# Side-chain changes in a nanobody directed at a firefly S1 motif protein

## The starting design

The starting design was a 120-residue nanobody modelled against an S1 motif domain-containing protein from Photinus pyralis, possibly a single domain of it.

Target sequence: MDFNRILNKINAAGIGKERKLLKVHEMEVGKVYEIEKFKSIFNAYGRGIVCELTDHVAFFLPQRMAREINDETITQFNKLKMGVVLKQDIIDEGLPQIQLVPIETND

Starting nanobody: DVQLVESGGGLVQAGGSLGLSCAASGTLFKYNLMGWYRQAPGKQREMVATSASGGRTTYADSAKGRFTISRDNAKNTVYLQMNSLKPEDTAVYYCNYFQFDPSLLVGNYWGQGTQVTVSS

Co-folded model of the target and the binder:
Amino acid sequence: MDFNRILNKINAAGIGKERKLLKVHEMEVGKVYEIEKFKSIFNAYGRGIVCELTDHVAFFLPQRMAREINDETITQFNKLKMGVVLKQDIIDEGLPQIQLVPIETND
Amino acid sequence: DVQLVESGGGLVQAGGSLGLSCAASGTLFKYNLMGWYRQAPGKQREMVATSASGGRTTYADSAKGRFTISRDNAKNTVYLQMNSLKPEDTAVYYCNYFQFDPSLLVGNYWGQGTQVTVSS
Repeated sequence: MDFNRILNKINAAGIGKERKLLKVHEMEVGKVYEIEKFKSIFNAYGRGIVCELTDHVAFFLPQRMAREINDETITQFNKLKMGVVLKQDIIDEGLPQIQLVPIETND
Repeated sequence: DVQLVESGGGLVQAGGSLGLSCAASGTLFKYNLMGWYRQAPGKQREMVATSASGGRTTYADSAKGRFTISRDNAKNTVYLQMNSLKPEDTAVYYCNYFQFDPSLLVGNYWGQGTQVTVSS
């Protein structure tokens, strides 16, 4: 059984049928994707975090990031204007470098 | 670590005004959210207003139109101007300072609180 197929099925179940899943390999390096809402979810591999982006798109945080972000932190992130960005697709041991950044509001 | 110093509470008659301030010091990150929360006796703590380092502000419905949050980034200080105060605004007001960096090191800090009492 393909681990990636299982993970994709679990992630898809967590975001509902009307949202498209953005995958890391589809991200443009350096582009900041605005997050409308962070949500925690529970799946077969434990707790995950989904970022609802604009235009009915969802992005799941890598588990290594989700472990560092508890529900109290999600509450605070949802009061900020936040984005997710792919800084470098492969650097450390073949993992993409994904960051959460605040977005400056316009005056 | 981060320390918060709150000031400005007190007793005021209904219809009056008060200003609160909260200064943060210590190991401060660029990305942060400062805010005011309040807790009346027997109630849960509730958000009043927040001000993000990136400029976004939020207000509870009960505060909109009467309270204004502002910040001075150079002093790492947040202010809450409270106008048209009502007896139901009586509570202990707490400063909150939340910060994070790109490596997801997170800090969430609370002040000791300042009493605001609005007499009828």

Residues are numbered sequentially along each chain, not by an antibody convention. Every structure and binding outcome here was computed rather than measured.

The binder's CDR3 lay along a largely helical target surface spanning Met65 to Met82. Its CDR1 touched the target's Lys79, Leu80 and Pro102, while CDR2 reached Leu80, Lys81 and Thr105. Each round mutated the running best, initially this design.

## Round 1: F29L

The binder's Phe29, in CDR1, had no persistent target contact. With leucine there, the predicted hold was neither tighter nor looser, and the mutation was set aside. Leu29 also stayed clear of the target, which probably explains the indifference.

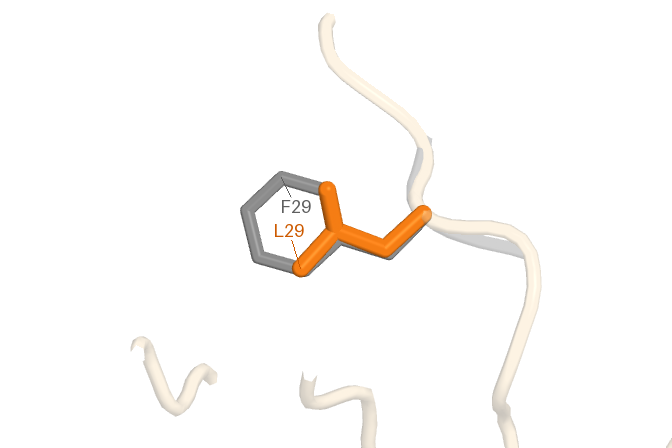
F29L, with no target residue near enough to draw; close-ups show old side chains in gray, new ones in orange and target residues in blue. Each close-up shows one of several predicted models, with close polar atoms joined by dashes; the text counts only contacts that most of the models share.

## Round 2: L33F

The binder's Leu33, in CDR1, rested against the target's Gln76, Lys79 and Leu80. Predicted engagement faded sharply with phenylalanine, which was rejected. No reliable complex emerged, perhaps because the ring was too bulky for this space.

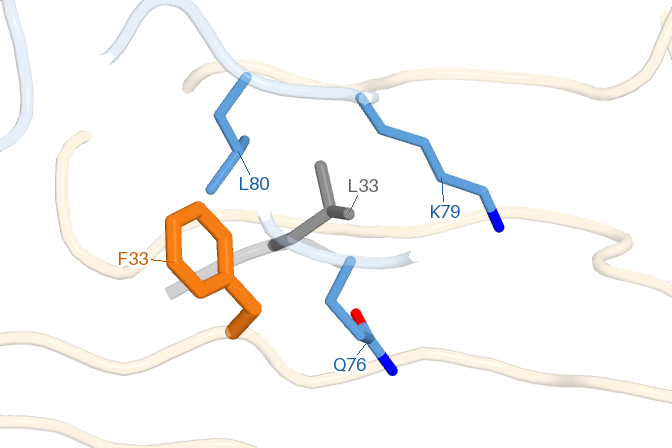
L33F beside the target's Gln76, Lys79 and Leu80.

## Round 3: R56L

The binder's Arg56, in CDR2, lay against the target's Leu80 and Lys81 and hydrogen-bonded to the Leu80 backbone. Leucine made little difference to predicted binding and was not retained. It preserved only the packing with Leu80, suggesting that arginine's charge and hydrogen bond were dispensable.

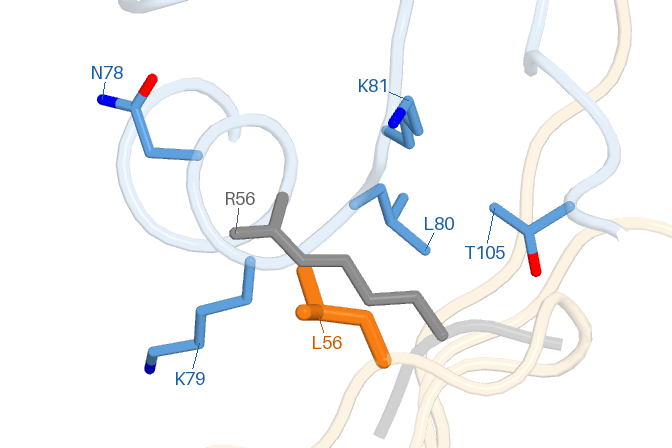
R56L near the target's Lys79, Leu80, Lys81 and Thr105.

## Round 4: T58N

The binder's Thr58, in CDR2, only grazed the target's Lys79. With asparagine, the target was expected to be held more tightly, and this variant became the running best. Asn58 settled against Lys79 and hydrogen-bonded to its backbone, probably because the amide reached farther than threonine's hydroxyl.

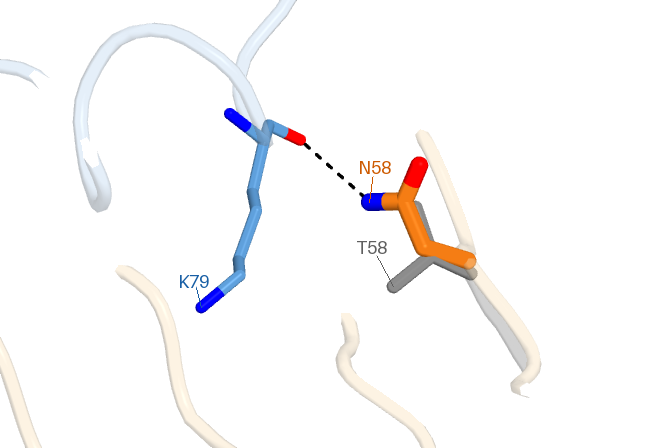
T58N beside the target's Lys79.

## Round 5: L104I

The binder's Leu104, in CDR3, nestled against the target's Met65, Glu68 and Ile69. The isoleucine variant looked like a far worse binder in the model and was discarded. Ile104 exchanged the target's Glu68 for Leu100. That modest shift hardly explains the loss, although branching nearer the backbone may have spoiled the fit.

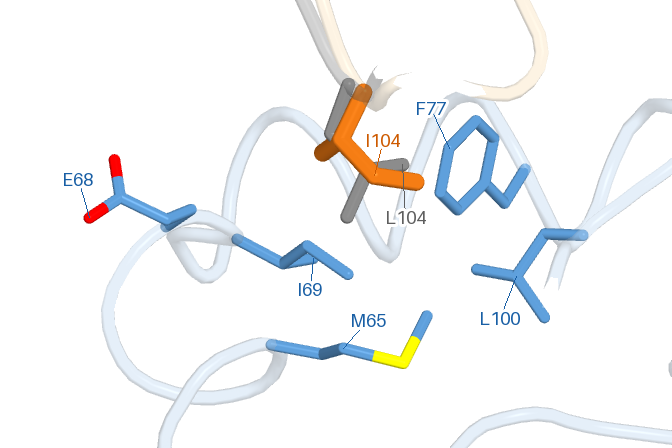
L104I among the target's Met65, Glu68, Ile69 and Leu100.

## Round 6: F100W

The binder's Phe100, in CDR3, occupied a hydrophobic patch formed by the target's Phe77, Leu80, Met82 and Pro102. Tryptophan brought a large decrease in predicted binding and was rejected. It kept those partners and hydrogen-bonded to the target's Leu100 backbone, but the binder's Gly54 and Arg56 each lost a hydrogen bond. The larger ring may have displaced CDR2.

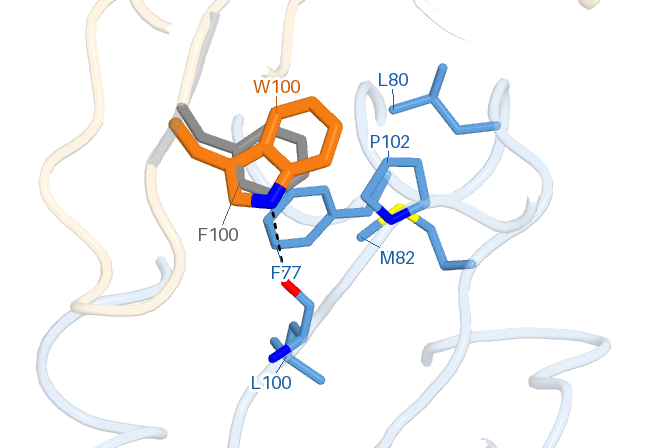
F100W among the target's Phe77, Leu80, Met82, Leu100 and Pro102.

## Round 7: A52Y, R56D and F100V

The binder's Ala52 skimmed the target's Leu80, Arg56 contacted Leu80 and Lys81, and Phe100 covered the hydrophobic patch. Mutating all three greatly loosened the predicted hold, and none was kept. The model found no dependable pose. Valine may have underfilled the patch, but the added bulk at 52 or reversed charge at 56 could also have been responsible.

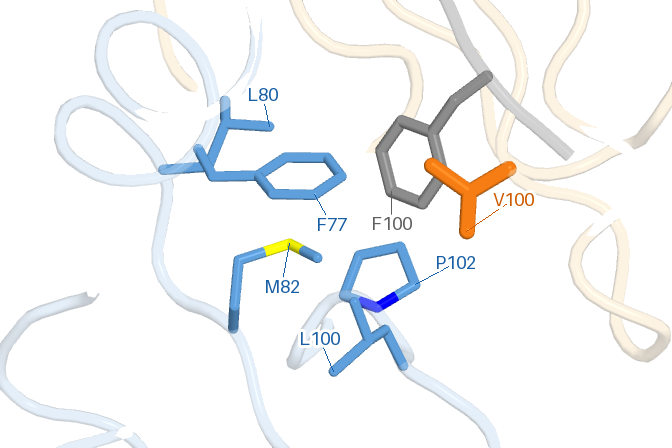
F100V with the target's Phe77, Leu80, Met82 and Pro102.

## Round 8: G54S

The binder's Gly54, in CDR2, hydrogen-bonded through its backbone to the target's Thr105. Serine intensified predicted engagement and joined T58N in the running best. Ser54 kept that bonding and added contact with the target's Pro102 and Glu104, while the backbones of the binder's Gly55 and Thr57 bonded to Thr105 and Asp107, respectively. A small side chain may have both filled space and steadied the loop.

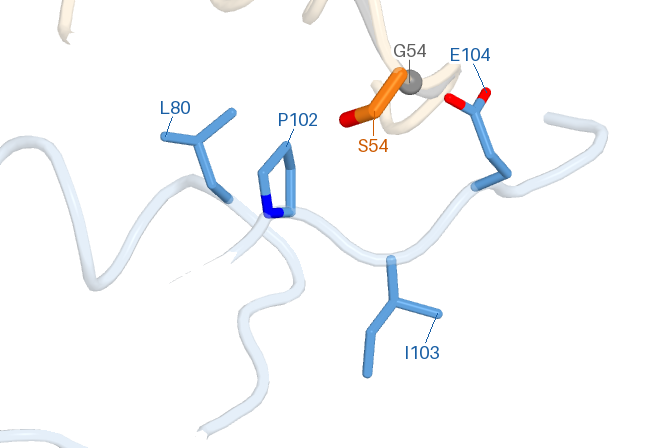
G54S near the target's Leu80, Pro102, Ile103 and Glu104.

## Round 9: S54R, G55P and R56K

The binder's Ser54, Gly55 and Arg56 all made backbone hydrogen bonds to the target's Thr105. Replacing them together severely impaired predicted binding, so the running best stood. All those bonds disappeared, as did the binder's bond to the target's Asp107. Proline lacks a backbone NH and arginine is much larger than serine, so either could have disrupted the loop.

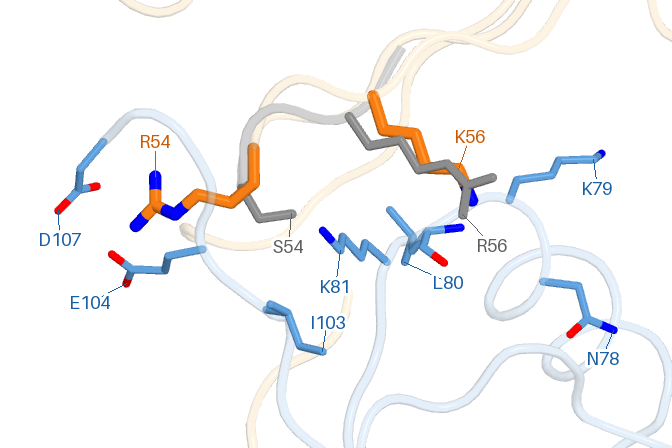
S54R and R56K near the target's Lys79, Leu80, Glu104 and Asp107.

## Round 10: A52G

The binder's Ala52, in CDR2, made only glancing contact with the target's Leu80. With glycine, the target was expected to be held about equally tightly, and alanine stayed. The contact remained marginal, suggesting that the methyl group contributed little. Nearby, CDR2 gained a hydrogen bond to the target's Ile103 but lost some bonding to Thr105.

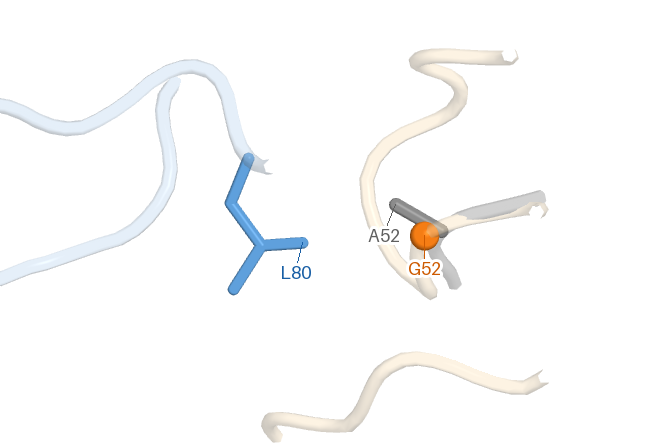
A52G beside the target's Leu80.

## Round 11: N32S, S53Y and N108S

The binder's Asn32 and Ser53 brushed the target's Leu80 and Glu104, respectively, while Asn108 hydrogen-bonded to Glu72 and Gln76. The triple variant looked much worse than the running best in the prediction and was dropped. Neither Tyr53 nor Ser108 maintained target contact, and CDR2 lost bonds to the target's Thr105. These losses probably outweighed a new salt bridge from the binder's Lys30 to the target's Glu104, though no single mutation could be blamed.

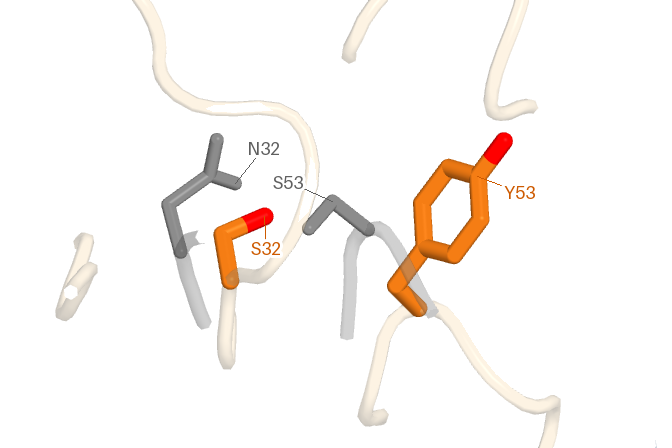
S53Y and N32S, with no target residue near enough to draw.

## Round 12: L104I

This mutation recurred in the design carrying Ser54, where the binder's Leu104 still met the target's Met65, Glu68 and Ile69. Predicted binding decreased steeply, and leucine stayed. Ile104 now exchanged the target's Met65 for Leu100, and CDR2 lost bonds to Thr105 and Asp107. The repeated loss suggested that shape mattered here beyond hydrophobicity.

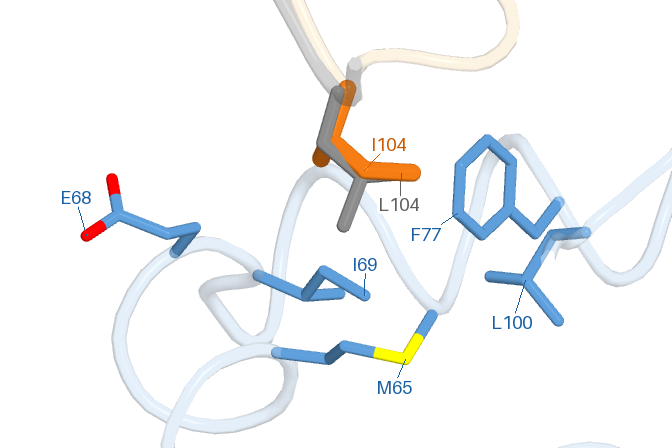
L104I with the target's Met65, Glu68, Ile69 and Leu100.

## Round 13: F98K

The binder's Phe98, in CDR3, lay against the target's Thr73, Gln76 and Phe77. Lysine left the predicted hold far looser and was rejected. No credible pose was obtained; a flexible, charged chain was presumably a poor substitute for a flat, nonpolar ring against this helix.

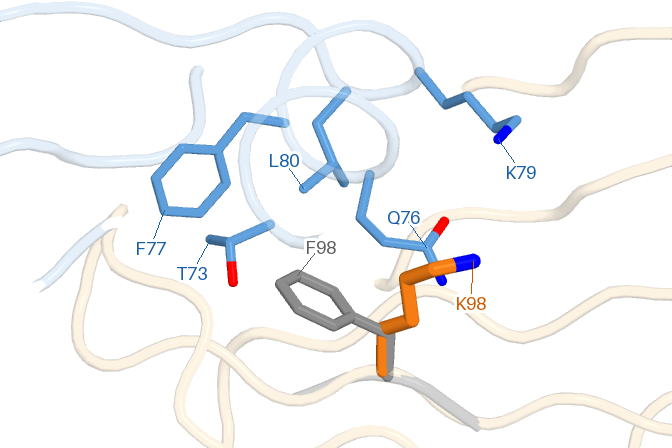
F98K, laid onto the earlier design's pose, near the target's Thr73, Gln76 and Phe77.

## Round 14: F29L, T57I and V106T

The binder's Phe29 had no lasting target contact, Thr57 touched and backbone-bonded to the target's Asp107, and Val106 grazed Thr73. Predicted engagement strengthened with the three mutations, and all entered the running best. Each new residue behaved much like its predecessor, so the contacts did not explain the gain. F29L alone had been neutral earlier, but neither other mutation was isolated.

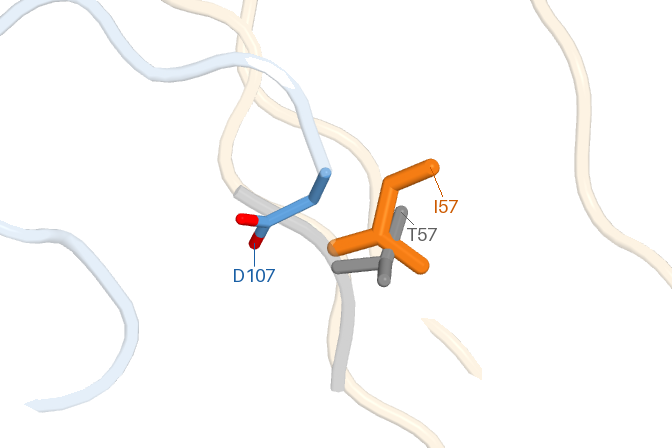
T57I beside the target's Asp107.

## Round 15: L104Y

The binder's Leu104 now touched the target's Met65, Glu68, Ile69 and Leu100. Tyrosine was predicted to impair binding greatly and was not kept. It hydrogen-bonded to the target's Ile98 backbone but lost Glu68 and Ile69. Like isoleucine, it apparently could not reproduce leucine's fit.

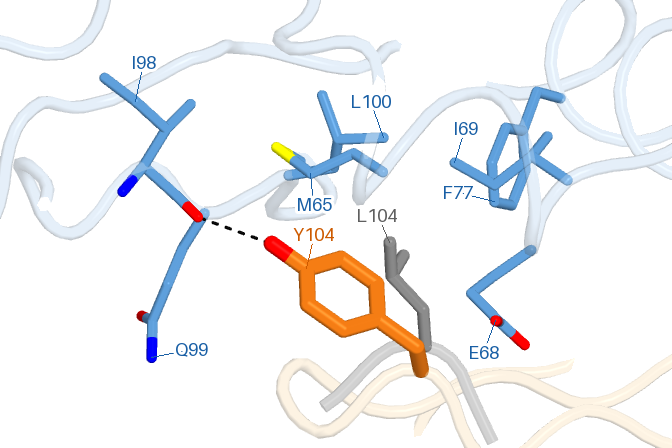
L104Y among the target's Met65, Ile69, Ile98 and Leu100.

## Round 16: I57K

The binder's Ile57 rested on the target's Asp107 and bonded to it through the backbone. With lysine, the target was expected to be held about as tightly, and isoleucine remained. Lys57 kept both interactions without forming a salt bridge, suggesting that the backbone bond tolerated varied side chains.

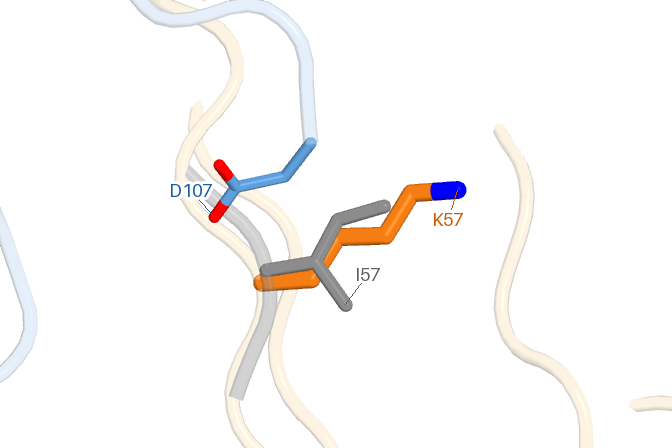
I57K beside the target's Asp107.

## Round 17: Y31F, F98Y and P102I

The binder's Tyr31 leaned on the target's Pro102, and Phe98 on Thr73, Gln76 and Phe77; the binder's own Pro102 skimmed the target's Gln99. The variant was predicted to be a far poorer binder and was discarded. It had no trustworthy pose. A hydroxyl at 98 may have been hard to accommodate, or losing proline may have reshaped CDR3, but the effects were inseparable.

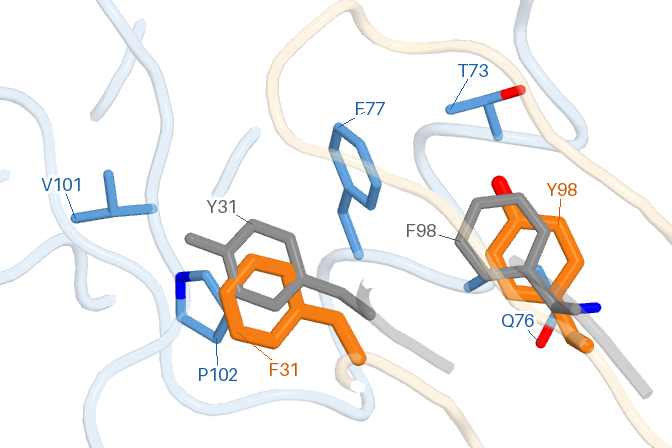
F98Y and Y31F near the target's Thr73, Gln76, Phe77 and Pro102.

## Round 18: G55H, F98T and N108R

The binder's Gly55 backbone bonded to the target's Thr105, Phe98 lay against Thr73, Gln76 and Phe77, and Asn108 bonded to Glu72 and Gln76. The combined mutations caused a large predicted decrease in binding and were rejected. The complex could not be modelled with confidence. Removing the ring at 98 was a plausible cause, as with F98K, although either bulkier replacement could have contributed.

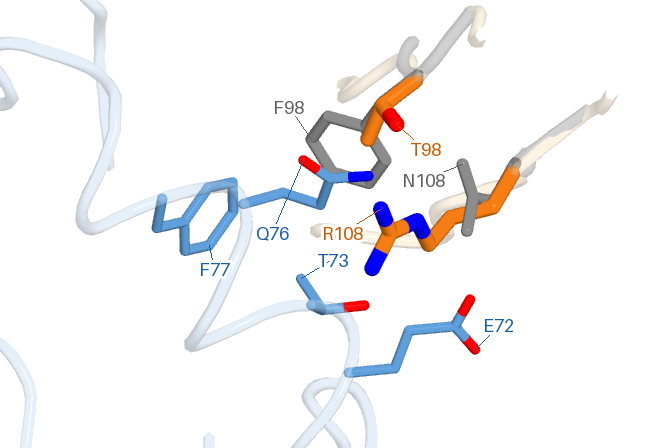
N108R and F98T, laid onto the earlier design's pose, near the target's Glu72, Thr73, Gln76 and Phe77.

## The resulting design

The best design came from round 14 and carried F29L, G54S, T57I, T58N and V106T. It was predicted to bind far better than the start, with a confidently modelled interface.

Final nanobody: DVQLVESGGGLVQAGGSLGLSCAASGTLLKYNLMGWYRQAPGKQREMVATSASSGRINYADSAKGRFTISRDNAKNTVYLQMNSLKPEDTAVYYCNYFQFDPSLLTGNYWGQGTQVTVSS

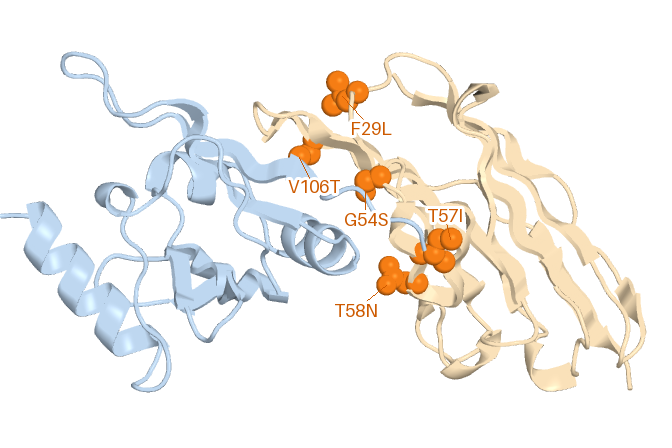
The final complex, with the target pale blue, the binder pale orange and side chains differing from the start as orange spheres.

## What the target wants

The predictions favored a closely fitted hydrophobic core on the binder: Leu33 against the target's Lys79 and Leu80, Phe98 against Thr73, Gln76 and Phe77, Phe100 in the patch around Met82, and Leu104 against Met65 and Ile69. They argued against larger rings at 33 and 100, lysine at 98, and isoleucine or tyrosine at 104, even where a new hydrogen bond formed.

Around that core, they favored a small serine at binder position 54, a CDR2 backbone free to bond with the target's Thr105 and Asp107, and asparagine at 58 to reach the Lys79 backbone. The binder's Tyr37, Asn96 and Asn108 supplied further hydrogen bonds to the target's Lys79, Gln76 and Glu72, though none was tested alone. Binder positions 29, 52, 56 and 57 tolerated the single mutations tried, whereas combinations that put bulky residues into positions 52 to 55 were disfavored.